Fitting a helical minibinder to a bacterial amino acid transporter

The site on this Actinomycetes protein, annotated as an amino acid transporter, poses a problem of mixed chemistry. Nonpolar side chains lie close to charged groups and exposed backbone, so a binder must cover the greasy surface without burying polar atoms unpartnered. Here a 73-residue minibinder approaches it with two helices. All structures are models, and computation, not experiment, decides whether each swap strengthens, weakens or maintains binding.

Target sequence: MTRQATEYERGLTALSSASGALDAAGVEHWFFGGWAVDLWVGRLTRSHDDIDVLAWRQDEARVHEVLGSAGWLHTPTPEDLMGTNYTRDGYELQITFVVPGDKAGVVVPVPDQPIVLSTGPLAFARRDLGEVSVRVLTLEMMLAIKSTPRPDEMGGGKDRADLAALRAVADGS

Starting binder: MRRRSYRRRNEDDEEEEELLERFREEYRETLSLVFRILKALGSPNDPSFPLYLFKIFQYLRGFYRELYRRLAR

Co-folded model of the target and the binder:
Amino acid sequence: MTRQATEYERGLTALSSASGALDAAGVEHWFFGGWAVDLWVGRLTRSHDDIDVLAWRQDEARVHEVLGSAGWLHTPTPEDLMGTNYTRDGYELQITFVVPGDKAGVVVPVPDQPIVLSTGPLAFARRDLGEVSVRVLTLEMMLAIKSTPRPDEMGGGKDRADLAALRAVADGS
Amino acid sequence: MRRRSYRRRNEDDEEEEELLERFREEYRETLSLVFRILKALGSPNDPSFPLYLFKIFQYLRGFYRELYRRLAR
């Protein structure tokens, strides 16, 4: 058994824990980031340092209670303005909080510099990976997020790899 | 925004609080500056531009979180 396989299993366990807790509580949420790429592809495409989730800012207190009851330790840092972090058995969960925008849009409320993620309701897809089932951003939304890679020093290599993987899924449909 | 604080804590605690405040302020200032520059250079009609800002936001958040972990070691 390799270290990479063990880390992947830890990530799947963490993903199942967070997804299961949020689903059971009826908390609206969307997984995104590297794990969402793997969920769309149907396999591990690369290592991931954390799990990325969107949730409503109005649900922040409930998210905290739900994840805490599932064994996630709240690990805030000074830069927490539009989100916060949790850890469980050494695995990191990163929440980004969103608010409603104009015409049912979805916005990350960066002070004075809001980021419009969607100009209408944010849709999800339910994807399975092994026995884990989660709500992820749609393939279309994931492709849109990855469409303009960041500079290499800011993760552009990951963006390009993720985009290529997601495009292969879209083409095979 | 910094509140007036007392010096009744030992100097190590006070220095730690000041470091955390500076860290928080630096992150906020960096985020604001980067976004202002990118918005000035971007196309307001390009529907992908906000998603690019979102990715930059996620990078900066991760970068500052990692930096904080190293400072708190």

The starting binder is the first lead, and each variant is made from and compared with the current lead.

With Tyr27Ser, predicted binding is weaker. Tyr27, on the binder's first helix, rests against the target's loop residues Glu79 and Leu81, whereas serine makes no lasting contact. The short side chain probably cannot span the gap, and the tyrosine stays.

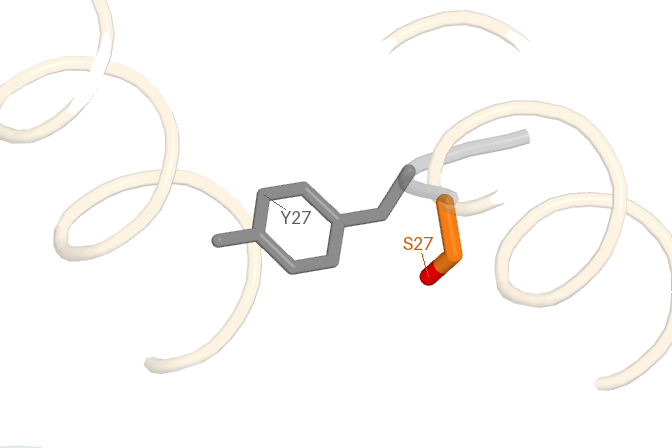
Tyr27Ser with the old binder overlaid on the new pose, old side chain gray and new orange; target residues, blue in these close-ups, are too distant to appear. Here and below, any dashes link polar atoms that lie close in one sampled model; only those that persist from model to model count as bonds in the text.

The variant combining Pro50Gln, Tyr52Glu and Tyr59Phe, all on the second helix, is predicted to bind more tightly. Pro50 only grazes the target, while glutamine packs on the target's Val116 and hydrogen-bonds to its backbone, a natural partner for an amide. Glu52 replaces the tyrosine's packing on the target's Thr148 and Arg150 with a hydrogen bond to Thr148. Phe59 stays against the target's Met154 but loses the bond to the Glu153 backbone. The credit cannot be divided, and all three swaps enter the current lead.

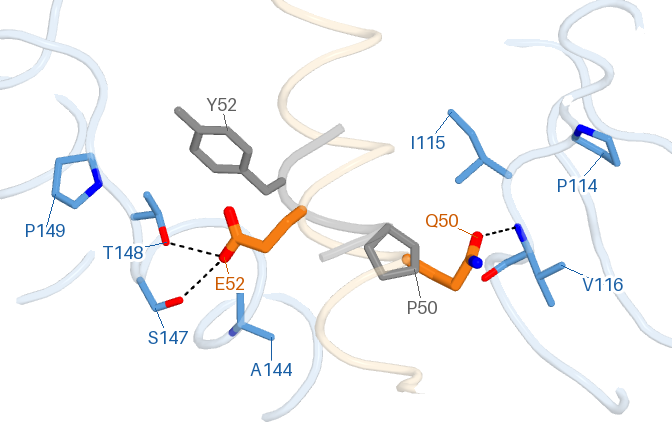
Tyr52Glu and Pro50Gln beside target residues including Val116 and Thr148.

Together, Tyr27Phe, Phe49Ala and Tyr68Phe make predicted binding much weaker. Phe27 loses the tyrosine's contact with the target's Glu79, position 49 has no steady partner either way, and Phe68 touches the target's Thr77 as well as Pro78. The missing hydroxyl at 27 may matter, although Phe49 could also support the binder's own fold. None is kept.

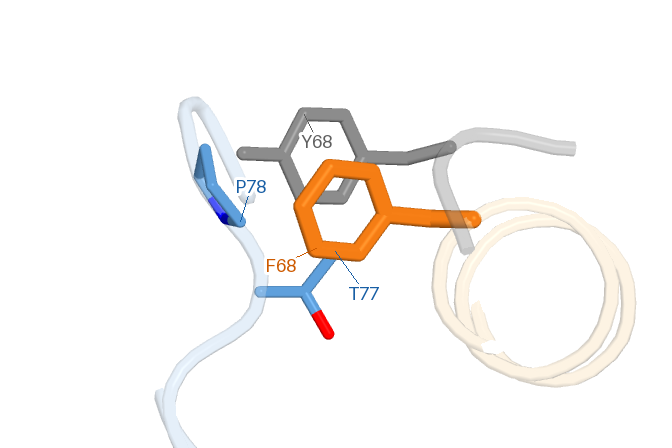
Tyr68Phe with the target's Thr77 and Pro78.

Arg65Ala sharply reduces predicted binding. From the second helix, Arg65 forms a salt bridge with the target's Glu92, hydrogen-bonds to Asn85 and the Thr75 backbone, and packs on Thr77. Alanine merely brushes Thr77. This polar patch apparently needs a long side chain that donates hydrogen bonds, so arginine remains.

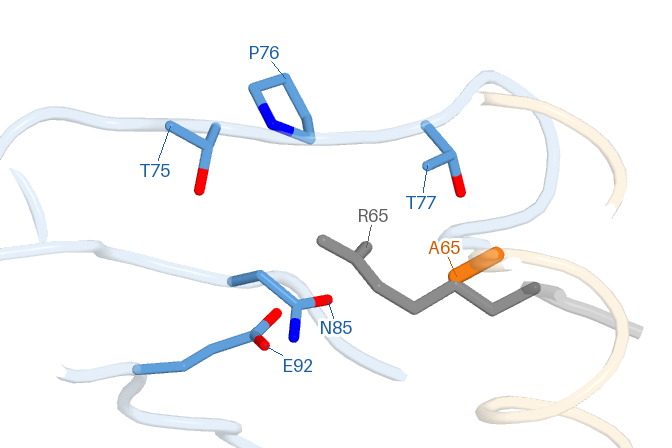
Arg65Ala among the target's Thr75, Thr77, Asn85 and Glu92.

After Arg28Leu, on the first helix, predicted binding is improved. Both side chains pack on the target's Pro111, so the contacts do not explain the gain. An uncharged residue may simply sit more comfortably against the nonpolar proline ring. Leu28 joins the current lead.

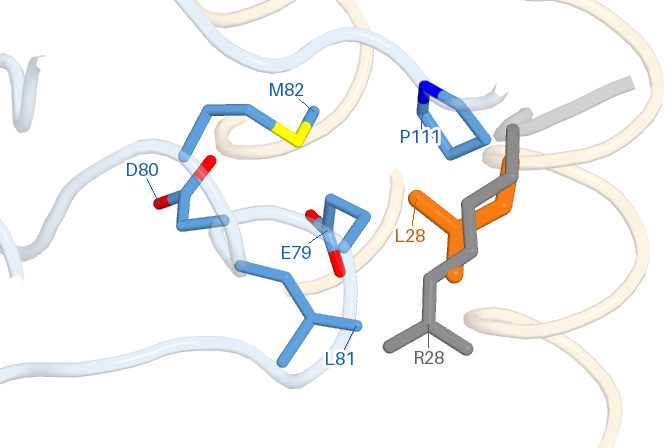
Arg28Leu near the target's Leu81, Met82 and Pro111.

A variant carrying Glu52Asp, Phe54His and Phe59Gln is predicted to bind far more weakly. No reliable bound arrangement emerges, so only the old contacts can be described. The binder's Phe54 sits among the target's Phe32, Leu54, Val108 and Leu117, while Glu52 touches Thr148 and Phe59 touches Met154. Polar histidine in that nonpolar pocket is a plausible cause, but the other swaps may contribute. The variant is dropped.

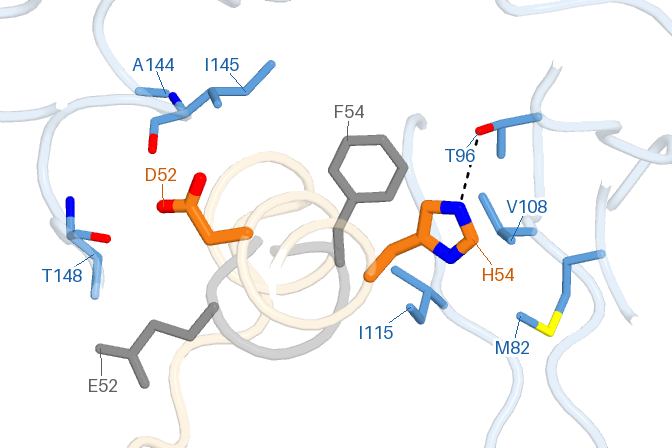
Phe54His and Glu52Asp, with target residues including Val108, Ile115 and Thr148.

Leu20Phe, Phe35Leu and Tyr68Phe together leave predicted binding about the same. On the first helix, Phe20 reaches the target's Thr77 and Pro78, where leucine had no steady contact, and Leu35 covers Val110, Gln113 and Ile115 as phenylalanine did. Phe68 retains the target's Pro78 but not Thr77. This tolerance suggests that Tyr68Phe was not the main cause of the earlier large loss. The current lead stands.

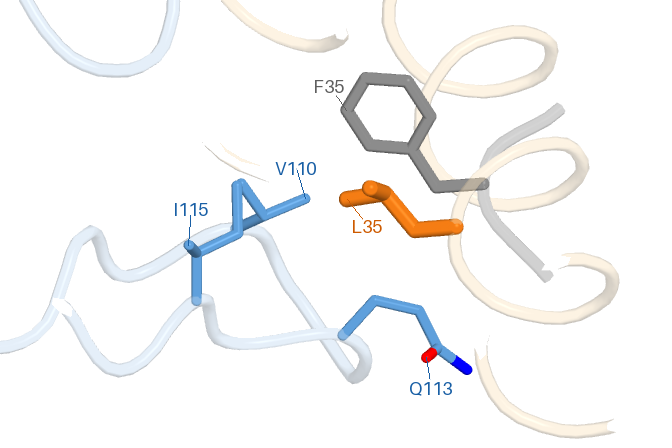
Phe35Leu against the target's Val110, Gln113 and Ile115.

With Ser32His, the binder is predicted to bind more weakly. Histidine preserves the serine's hydrogen bond to the target's Pro111 backbone and adds packing on Gln113. However, the binder's Arg36 and Lys39, further along the first helix, stop packing on Gln113, and Lys39 loses its bond to the Pro114 backbone. The ring may crowd these neighbors, and serine is retained.

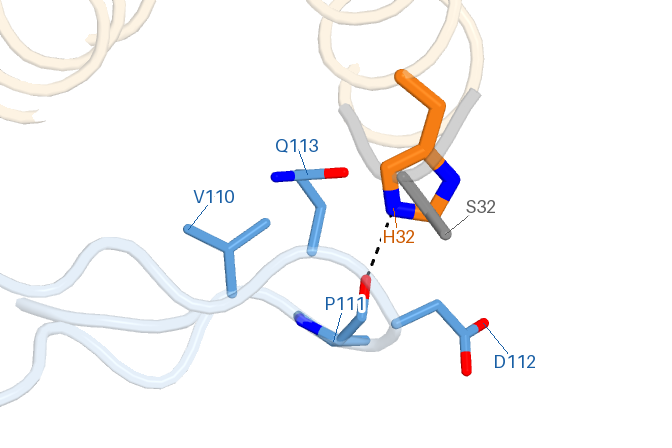
Ser32His beside the target's loop from Val110 to Gln113.

For Phe57Leu, predicted binding is reduced. Phe57, on the second helix, spans the target's Met82, Val108, Val110 and Ile115; leucine reaches Met82 and Ile115 but neither valine. It is suitably nonpolar yet probably too small to fill the space, so Phe57 stays.

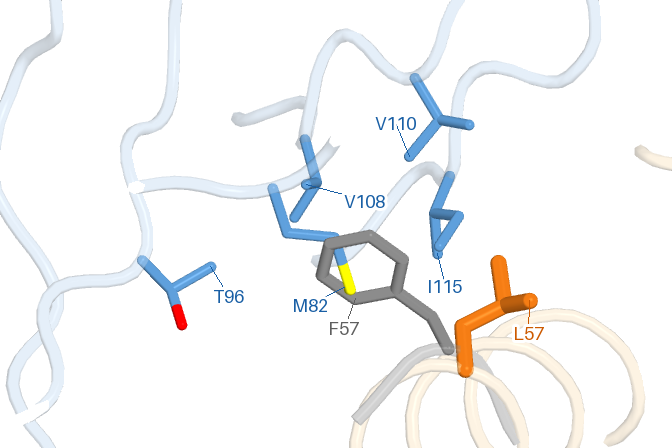
Phe57Leu among the target's Met82, Val108, Val110 and Ile115.

Phe54Met gives weaker predicted binding. Methionine still meets the target's Phe32, Val108 and Leu117, but exchanges the target's Leu54 for Thr96. A flat, rigid ring probably fills this pocket better than a flexible chain, and the swap is not adopted.

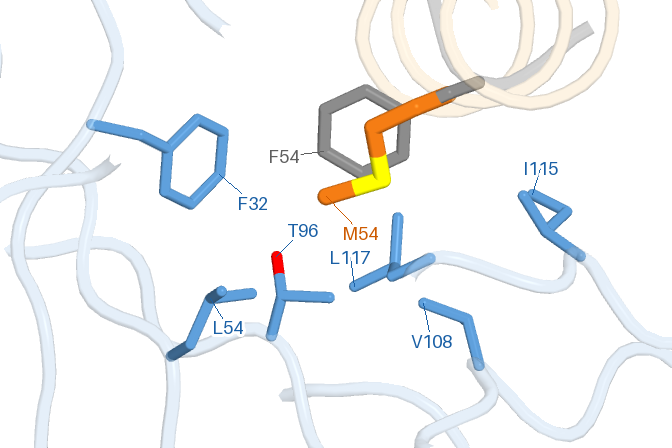
Phe54Met among the target's Phe32, Leu54, Thr96, Val108 and Leu117.

When Leu20Phe is made alone, predicted binding is essentially unchanged. The ring again gains packing on the target's Thr77 and Pro78. Added contact at this loop seems to be worth little, and the current lead keeps its leucine.

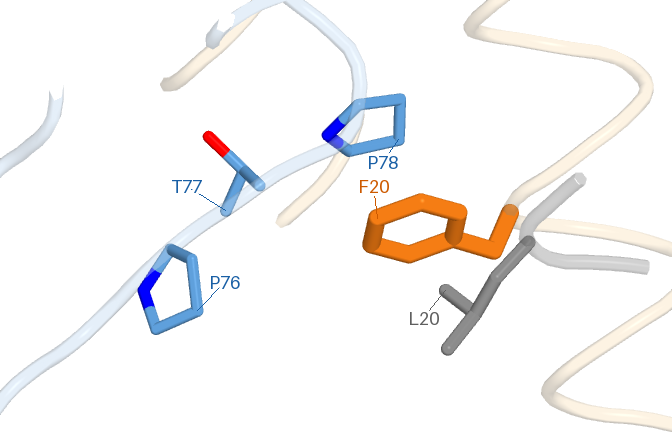
Leu20Phe next to the target's Pro76, Thr77 and Pro78.

Combining Leu20Phe with Ser48Ala and Leu53Gln reduces predicted binding. Phe20 lies along the target's Pro76 to Pro78, position 48 has no steady contact before or after, and Gln53 touches the target's Ile115 as leucine did. Since Leu20Phe alone is neutral, suspicion falls on the other swaps, perhaps on placing a polar amide against isoleucine. All are set aside.

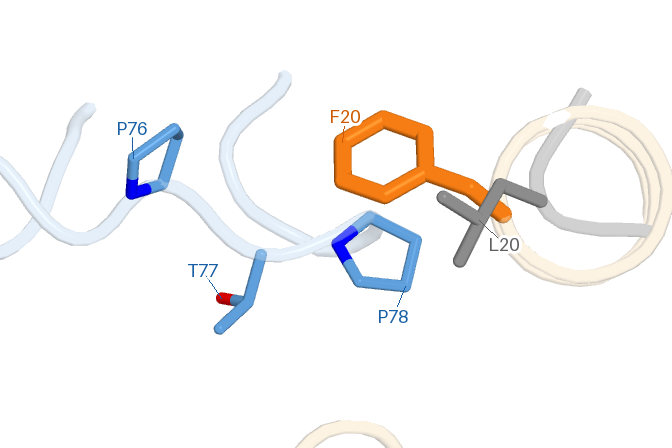
Leu20Phe by the target's Pro76, Thr77 and Pro78, with the old binder overlaid on the new pose.

Leu28Tyr leaves predicted binding much as it was. Tyrosine keeps the packing on the target's Pro111, extends it to Leu81 and Met82, and hydrogen-bonds to Asp80 and the Leu81 backbone. These bonds may only repay the cost of taking water from the polar groups. Leu28 stays.

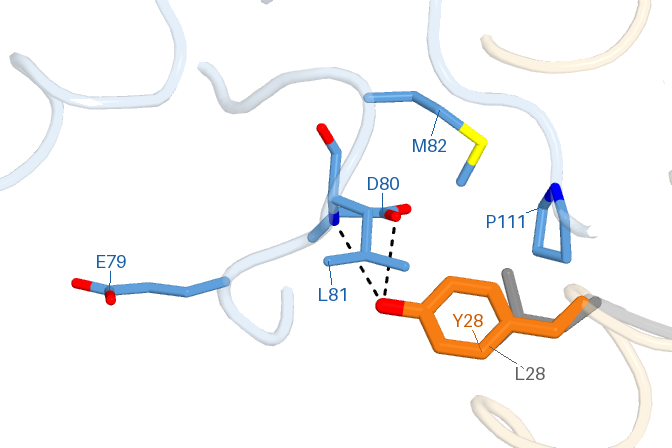
Leu28Tyr with the target's Asp80, Leu81, Met82 and Pro111.

The variant with Phe35Leu, Arg36Trp and Lys55Arg is predicted to bind more weakly. Leu35 now touches the target's Gln113 but not Val110 or Ile115, and Trp36 loses the arginine's packing on Gln113. On the second helix, Arg55 preserves the lysine's salt bridge to the target's Asp159 and its bonds to the Ile145 and Thr148 backbone, though it no longer packs on the nearby, like-charged Arg150. Lost packing on the first helix may be responsible, but no swap is isolated and none is kept.

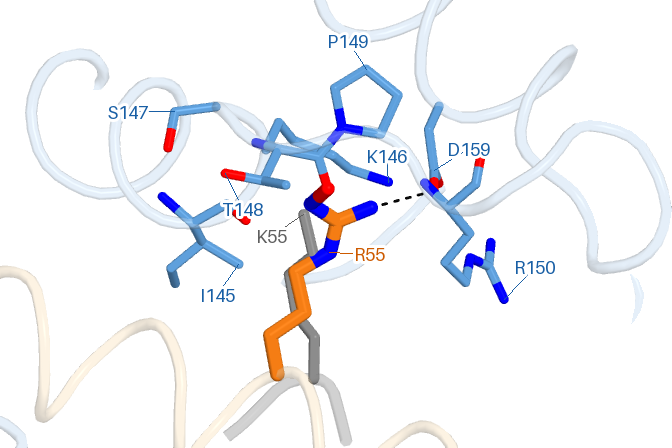
Lys55Arg near the target's Ile145, Thr148, Arg150 and Asp159.

With Leu20Phe, Phe57Leu and Arg65Tyr, predicted binding is weaker. Phe20 finds no steady partner this time, and Leu57 again misses the target's Val108 and Val110. Tyr65 hydrogen-bonds to the target's Thr75 and Glu92 but cannot supply the arginine's salt bridge. Because Phe57Leu is unfavorable alone, the tyrosine's own effect is uncertain. The current lead holds.

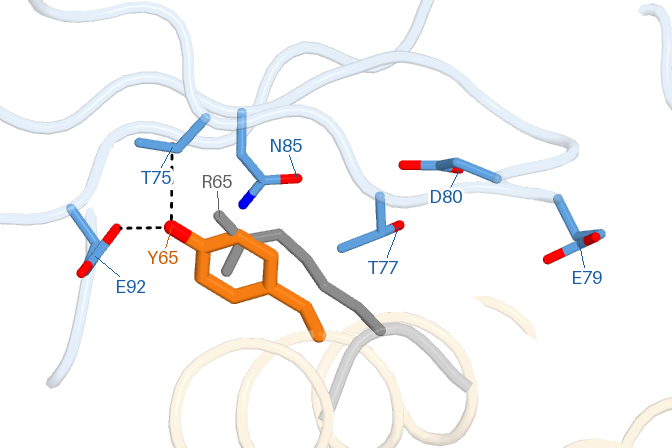
Arg65Tyr among the target's Thr75, Thr77, Asn85 and Glu92.

The best design overall carries Arg28Leu, Pro50Gln, Tyr52Glu and Tyr59Phe. Its interface is modelled with confidence, and it is predicted to bind more tightly than the starting binder.

Final binder: MRRRSYRRRNEDDEEEEELLERFREEYLETLSLVFRILKALGSPNDPSFQLELFKIFQFLRGFYRELYRRLAR

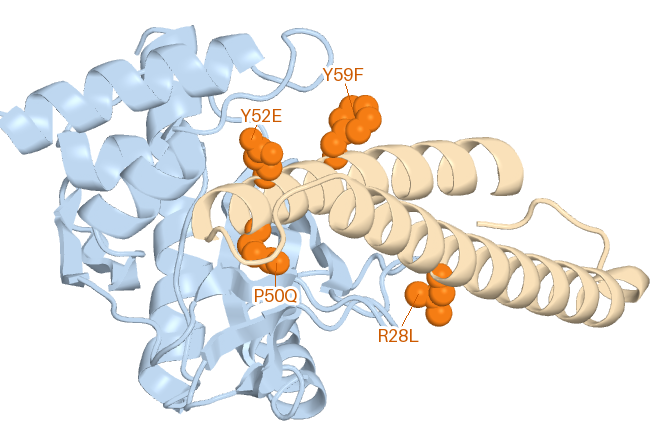
The final complex, with the target pale blue, the binder pale orange and side chains that differ from the start as orange spheres.

For this target, the predictions favor phenylalanine at binder positions 54 and 57 to fill the nonpolar surface around the target's Val108, and arginine at 65 to meet the target's Glu92. On the first helix they favor tyrosine at 27, an uncharged leucine or tyrosine at 28, and a small serine at 32. Gln50, Glu52 and Phe59 are favored as a set. The binder's Lys55, Gln58 and Arg61 supply further polar bonds in the models, though none was tested alone. The predictions discourage shrinking the side chains at 27, 57 and 65, making 54 flexible, enlarging 32 and, less certainly, putting polar groups at 53 or 54. Extra contacts from positions 20 and 28 bring no predicted gain by themselves.